# Fitting a minibinder to a flat, acid-edged surface

Exposed β-strands offer a binder little to wrap around. On this target, a DUF4237 domain-containing protein from Bacillota, they display valines and aromatic rings, bordered by aspartate and glutamate side chains. The chemical problem is to cover the greasy part while compensating the nearby acids for any water they lose.

The target sequence: MSGGIRFNSPSKTAKSWQGKDDYPGIDDYVDVNMHKGDILYRGEPNGTEYFTTLDAIEDSGRNATTLFEGLQVKPHPIYGFRGQVSGYKFTKTVTVGYGQALANPQFGTGGLEQFYVPNVQKLIDKGILVLVETINLTK

The starting design, a 68-residue helical minibinder: QNPLEQNFTRARKLFKPKGYTRTFVRMLQILQKDPNADIDDILKTLGVKDPKVAKALRKYYAVFQASQ

A model of the two together, with the target as the first chain:
Amino acid sequence: MSGGIRFNSPSKTAKSWQGKDDYPGIDDYVDVNMHKGDILYRGEPNGTEYFTTLDAIEDSGRNATTLFEGLQVKPHPIYGFRGQVSGYKFTKTVTVGYGQALANPQFGTGGLEQFYVPNVQKLIDKGILVLVETINLTK
Amino acid sequence: QNPLEQNFTRARKLFKPKGYTRTFVRMLQILQKDPNADIDDILKTLGVKDPKVAKALRKYYAVFQASQ
Repeated sequence: MSGGIRFNSPSKTAKSWQGKDDYPGIDDYVDVNMHKGDILYRGEPNGTEYFTTLDAIEDSGRNATTLFEGLQVKPHPIYGFRGQVSGYKFTKTVTVGYGQALANPQFGTGGLEQFYVPNVQKLIDKGILVLVETINLTK
Repeated sequence: QNPLEQNFTRARKLFKPKGYTRTFVRMLQILQKDPNADIDDILKTLGVKDPKVAKALRKYYAVFQASQ
């Protein structure tokens, strides 16, 4: 945290959204690099900066409740959990925050891995993240 | 792609069982703060008891040390 570090760390950014409001629990995050060809998935519609892996989606049996409770995602008060996930491929190296959703058990058992990808829309606009598939989830 | 990055991808999949991903994350946090942290001290701090988890972490650590 010296004066020589001028960039927002994705792991620190992900952590900064916790400890307040709906997410009082604070999870452990660390910065890692995603590389060209890596694919991460996020819920749709109105996806956020939080992604997971195909492994996590398969471990959930492609079931929306199992997946998003495993990620400790607050459900929408009217619409519940998202019904789809979209896979985005990286076209270059991007530093992201990596963690396991454990600290907010009010939203589910947790245990699934999460990736915080900063500025997703900008990465999509620049062609750094490219939509490659959508997976429908069951109820 | 350097050996550390390749080993991260492999190690992540080894910790796929829900209880071990945070252990891996915490090891990475320790190493980012102190790249010379001793592996036996790391395993003690993290409370690692499962031999398969310990073996995977030691394997990652060896690659990490070699890449410095």

Every structure and outcome here comes from a computer prediction, with nothing measured in the lab.

At the start, the binder's first helix sets F8 against target V32 and Y98 and points R12 and K16 toward the acids. Its second helix lies along the strands around target V30 and Y98. Each candidate is made from the working design, meaning the best so far, and compared with it.

## 1. K16Q

The binder is altered by K16Q, and its predicted grip loosens sharply. Binder K16 rests against target D55 and forms a salt bridge with D59. With glutamine, the binder has no reliable placement. The starting sequence may depend on that charge pair to settle onto the site, though the new contacts cannot be read. K16 stays.

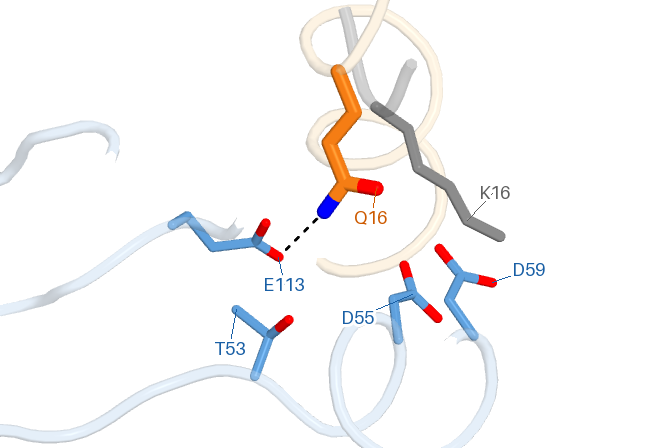
K16Q near target T53, D55, D59 and E113, with the old side chain in gray, the new one in orange and target residues in blue. Throughout, dashed lines are the polar contacts of just the one model drawn; the text follows the consensus of the predictions, so the two can differ.

## 2. Q1S/L28Y

Against the working design, Q1S/L28Y is predicted to make a far poorer binder. Binder Q1 touches target H35, and binder L28, on the second helix, meets target V30. The candidate's position is uncertain. Tyrosine may be too bulky for the leucine's place, but the two replacements cannot be separated, and both are dropped.

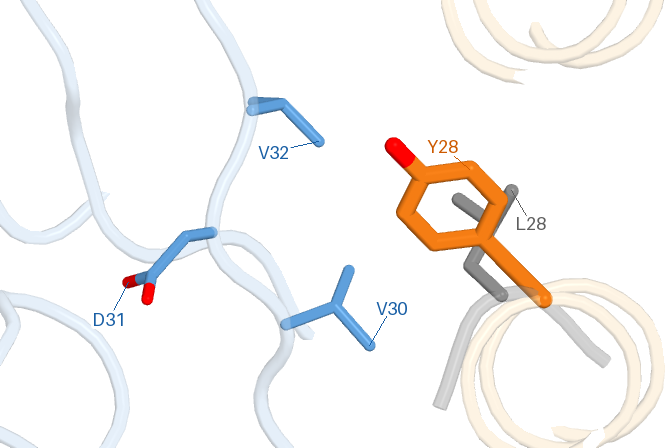
L28Y beside target V30, D31 and V32.

## 3. K16Y

What K16Y does to predicted binding is reduce it greatly. A neutral ring replaces the flexible lysine that reaches target D59, and no trustworthy arrangement emerges. Tyrosine plausibly fits poorly among these acids, so the working design is unchanged.

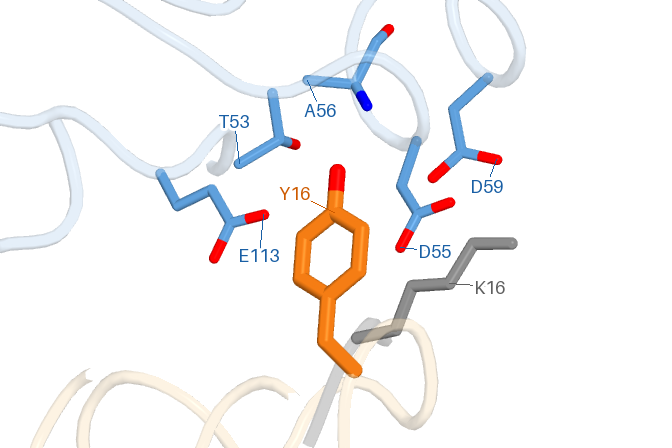
K16Y, laid onto the earlier design's pose, near target T53, D55, A56, D59 and E113.

## 4. R12S

Under R12S, modelled binding is severely impaired. Binder R12 forms salt bridges with target D55 and E113 while lying against Y98. The serine version cannot be placed with confidence. Serine is short and uncharged, so it probably cannot stand in for either arginine's charged tip or its long stem. R12 stays.

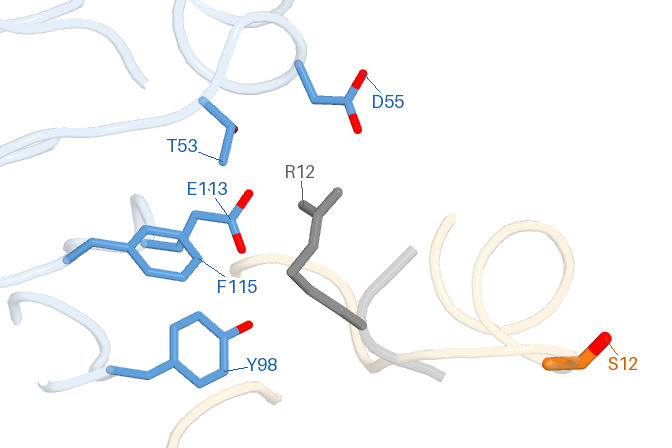
R12S, overlaid on the earlier design's pose, with target T53, D55, Y98, E113 and F115.

## 5. E5G

E5G is compared with the working design, and its predicted binding is about equivalent. Binder E5 hydrogen-bonds to target H35, whereas glycine only grazes N33 and H35.

Elsewhere, binder F8 gains target F115 and binder T9 hydrogen-bonds to target D38. Binder Q1 loses target H35, and binder R12 and T21 lose target Y98. These gains and losses may roughly cancel, and the candidate is not adopted.

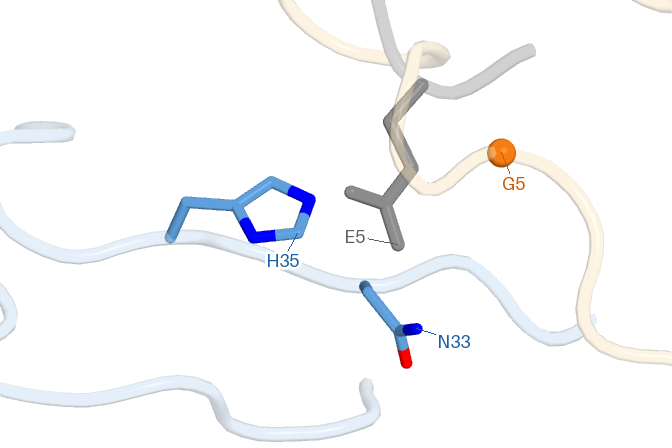
E5G next to target N33 and H35.

## 6. P17K

With P17K, predicted binding improves greatly. Neither proline nor lysine at this first-helix position keeps steady contact with the target, and binder T21 loses its contact with target Y98, so the interface does not explain the gain.

Proline lacks the backbone NH that a helix uses for hydrogen bonding, and removing it may let the helix end settle better. A positive charge may also suit the acidic surroundings. P17K enters the working design.

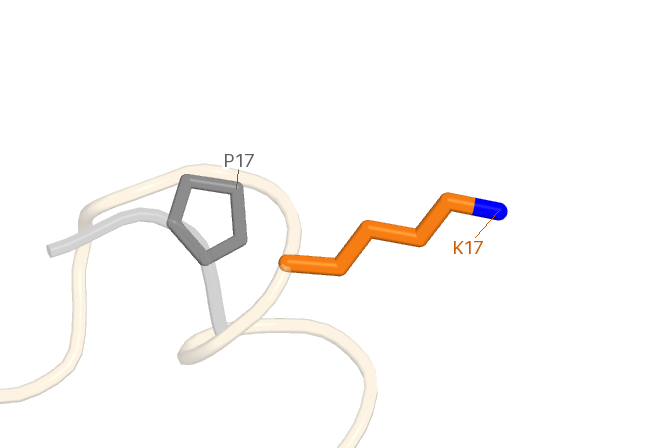
P17K, with no target residue close enough to be drawn.

## 7. F24V/R26K

The binder takes on F24V/R26K, and its computed hold becomes much looser. Binder F24 leans on target Y98, while binder R26 just brushes target D28. The candidate has no dependable pose. Trading an aromatic ring for a small, β-branched valine could cost both packing and helix stability, but R26K may contribute too. Neither is kept.

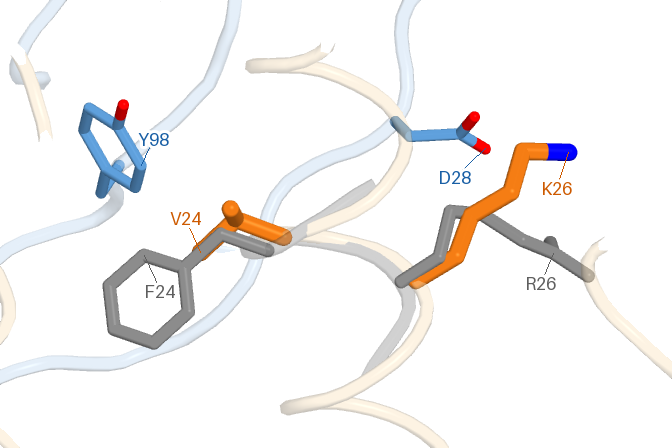
F24V and R26K with target D28 and Y98.

## 8. E5G/Y20K

Relative to the working design, E5G/Y20K is predicted to give a better binder. Glycine again gives up the hydrogen bond to target H35, and binder position 20 has no lasting target contact as either tyrosine or lysine.

Binder N2, F8 and R12 pick up target H35, F115 and T53, respectively. Binder K13 loses a salt bridge to target D55, and binder V25 leaves target V30. The neutral result for E5G alone hints at a role for Y20K, but that comparison predates P17K, so the credit stays with the pair. Both are carried forward.

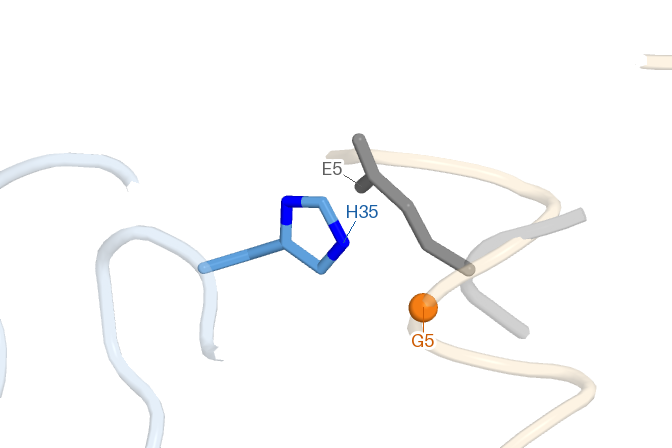
E5G beside target H35.

## 9. N2Q/R12Y

The effect of N2Q/R12Y on predicted binding is a steep reduction. Binder N2 touches target H35. Binder R12 now lies against target T53, Y98 and F115 as well as bridging D55 and E113. The candidate's placement is too uncertain to describe.

Tyrosine offers bulk but, like serine, no positive charge. Lost salt bridges are therefore a reasonable suspect, although N2Q is not tested separately. The pair is set aside.

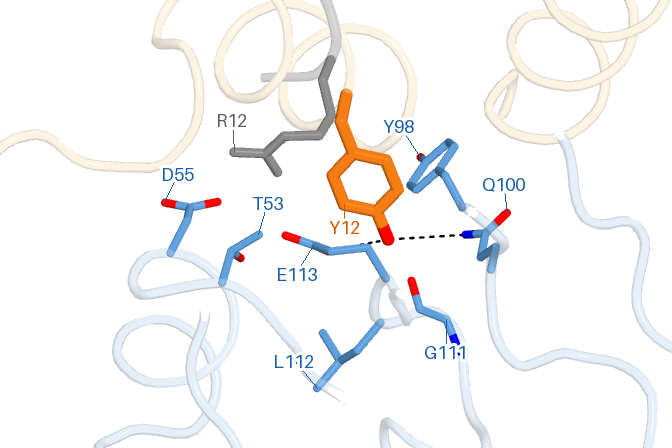
R12Y among target T53, D55, Y98, Q100 and E113.

## 10. L28M/Q29L

Under L28M/Q29L, computed binding is roughly preserved. Methionine keeps the leucine's contacts with target V30 and Y98. Binder Q29 touches target D28, Y29 and V30 and hydrogen-bonds to the Y29 backbone, whereas leucine there reaches only D28. Binder R22 also loses its salt bridge to target D28.

Those polar links appear dispensable here, unless one replacement offsets the other. The working design stays as it is.

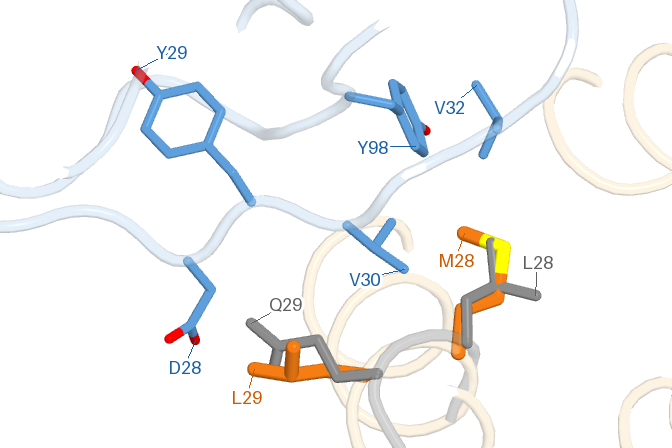
L28M and Q29L facing target D28, Y29, V30, V32 and Y98.

## 11. L28A

L28A is weighed against the working design, and its predicted binding is far worse. Leucine spans target V30 and Y98, but alanine reaches only V30. Binder V25 regains target V30, while binder K16 loses a salt bridge to target D55 and binder T21 loses target E113.

Since methionine is tolerated in the previous candidate, this position seems to need a nonpolar side chain long enough to cover both target residues. L28 stays.

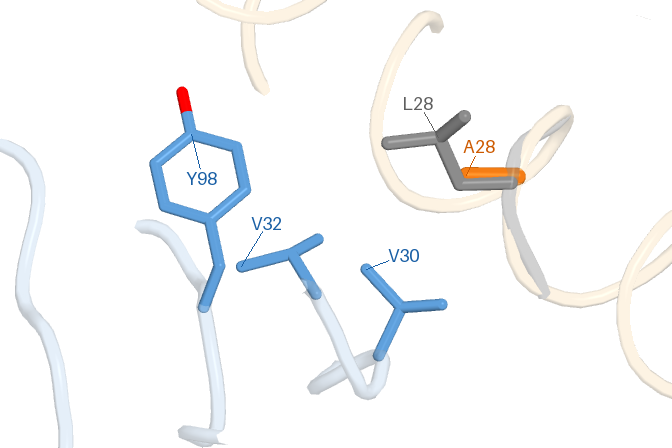
L28A over target V30, V32 and Y98.

## 12. R26T

With R26T, modelled binding weakens. Binder R26 only skims target D28, and threonine makes no persistent contact. Binder R22 also loses target L102, and binder Q29 no longer nestles against target Y29.

Arginine may attract the acidic surface even without a salt bridge, and β-branched threonine is generally less comfortable in a helix. R26 is retained.

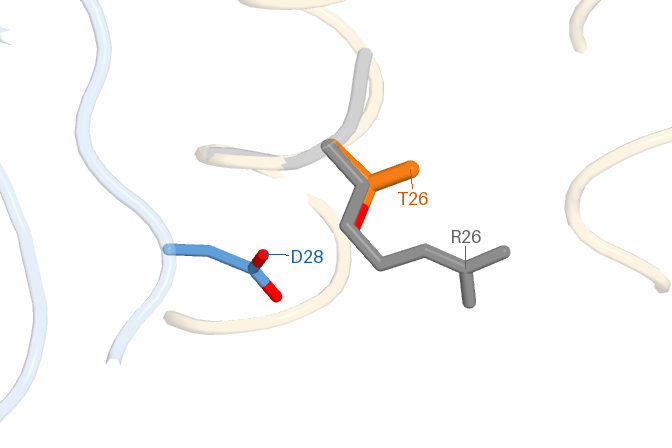
R26T near target D28.

## 13. Q6V/K59A

The binder receives Q6V/K59A, and its expected grip stays about as it was. Neither position, on the first and fourth helices respectively, holds a steady target contact before or after.

The pose nevertheless shifts. Binder F8 gains target M34, and binder T9 hydrogen-bonds to target D38. Binder N2 loses target H35, binder R12 loses target F115, and binder K16 loses its salt bridge to target D55. The exchange appears about even, and the candidate is not adopted.

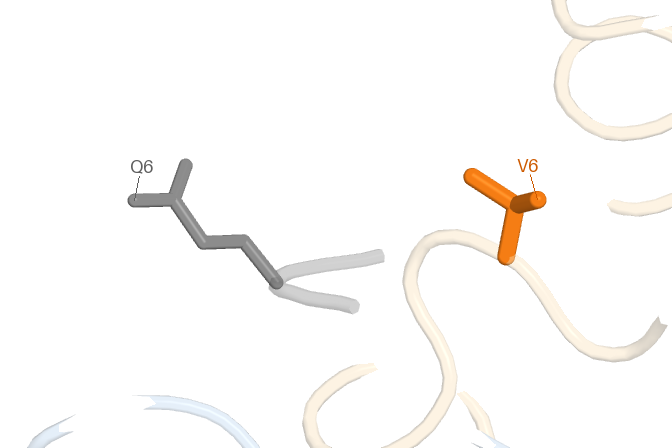
Q6V, with the old binder laid onto the new pose and no target residue near enough to draw.

## 14. F8M

Set against the working design, F8M is predicted to leave a much poorer binder. The ring of binder F8 touches target V32, Y98 and F115. Methionine keeps V32 and Y98 but misses F115. Binder R12 loses both target T53 and its salt bridge to D55, and binder N2 loses target H35.

Being nonpolar is apparently not enough here. A broad, rigid ring may fill the patch better and help position the arginine one helical turn away. F8 stays.

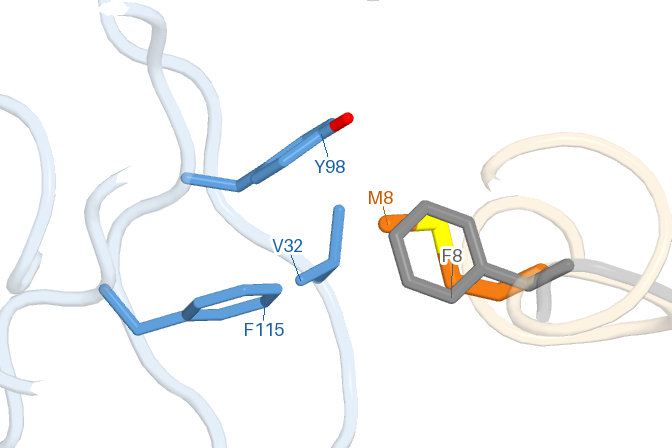
F8M against target V32, Y98 and F115.

## 15. K16Q

What K16Q does to predicted binding in the current working design is improve it. Lysine forms salt bridges with target D55 and D59. Glutamine instead tucks against target D55, A56, L112 and E113, hydrogen-bonding to D59 and the E113 backbone.

Binder K13 recovers its salt bridge to target D55, binder G19 makes a backbone hydrogen bond to target Q100, and binder T21 returns to target Y98. Binder N2, Q29 and Q32 give up some packing.

The same replacement fares very badly in candidate 1, before P17K and E5G/Y20K. Those changes may allow the helix to sit where an amide, which both donates and accepts hydrogen bonds, can find partners. K16Q is carried forward.

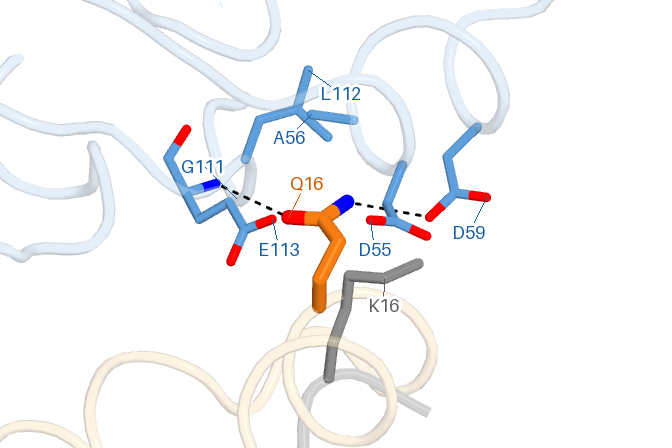
K16Q with target D55, A56, D59, G111, L112 and E113.

## 16. F8S

Under F8S, predicted binding is heavily impaired. Serine keeps none of the ring's contacts with target V32, Y98 and F115, and the binder shifts. Binder R12 loses target T53 and F115, and binder K13 loses its salt bridge to target D55. As with methionine, removing the ring seems to unsettle the neighbouring charged contacts. F8 is kept.

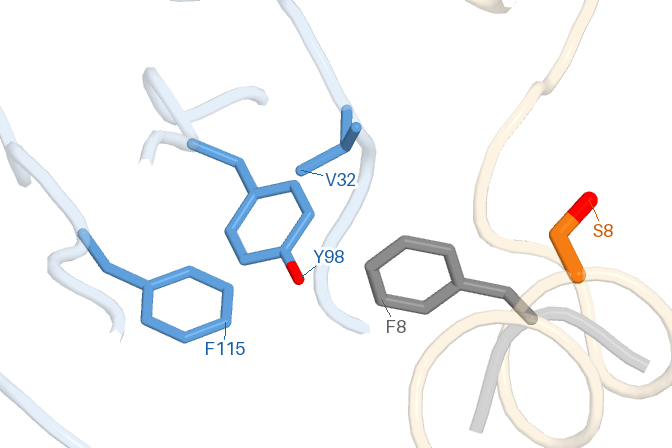
F8S opposite target V32, Y98 and F115.

## What this target wants from a binder

The best design overall carries E5G/K16Q/P17K/Y20K. It is predicted to bind far better than the start, with a confidently modelled interface.

Its sequence: QNPLGQNFTRARKLFQKKGKTRTFVRMLQILQKDPNADIDDILKTLGVKDPKVAKALRKYYAVFQASQ

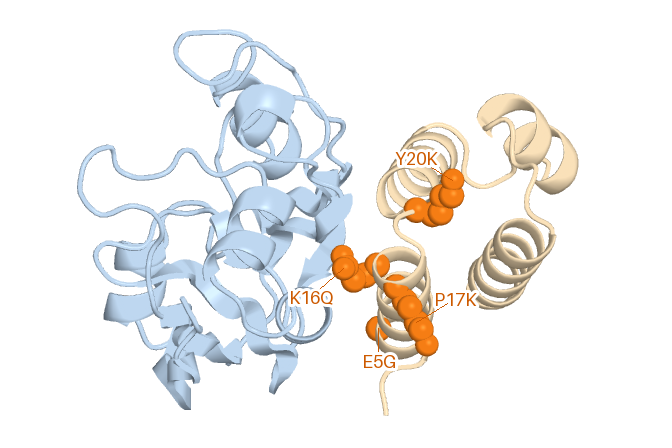
The whole final complex, with the target in pale blue, the binder in pale orange and side chains that differ from the start as orange spheres.

The predictions favor a nonpolar core around target Y98. Binder position 8 does best with phenylalanine, which spans target V32, Y98 and F115. Position 28 suits leucine, or possibly methionine, reaching target V30 and Y98. Binder F24 and V25 complete this surface, though neither is tested alone.

Along the acidic border, they favor arginine at binder position 12, pairing with target D55 and E113, and arginine over threonine at position 26. At position 16 the preference depends on context: lysine in the starting sequence, but hydrogen-bonding glutamine once G5, K17 and K20 are present. Lysine is also strongly preferred to proline at position 17, despite making no steady target contact.

The changes to avoid, according to the predictions, are removing the binder's ring at position 8, shrinking position 28 to alanine, putting tyrosine at 16 and giving up the arginine at 12.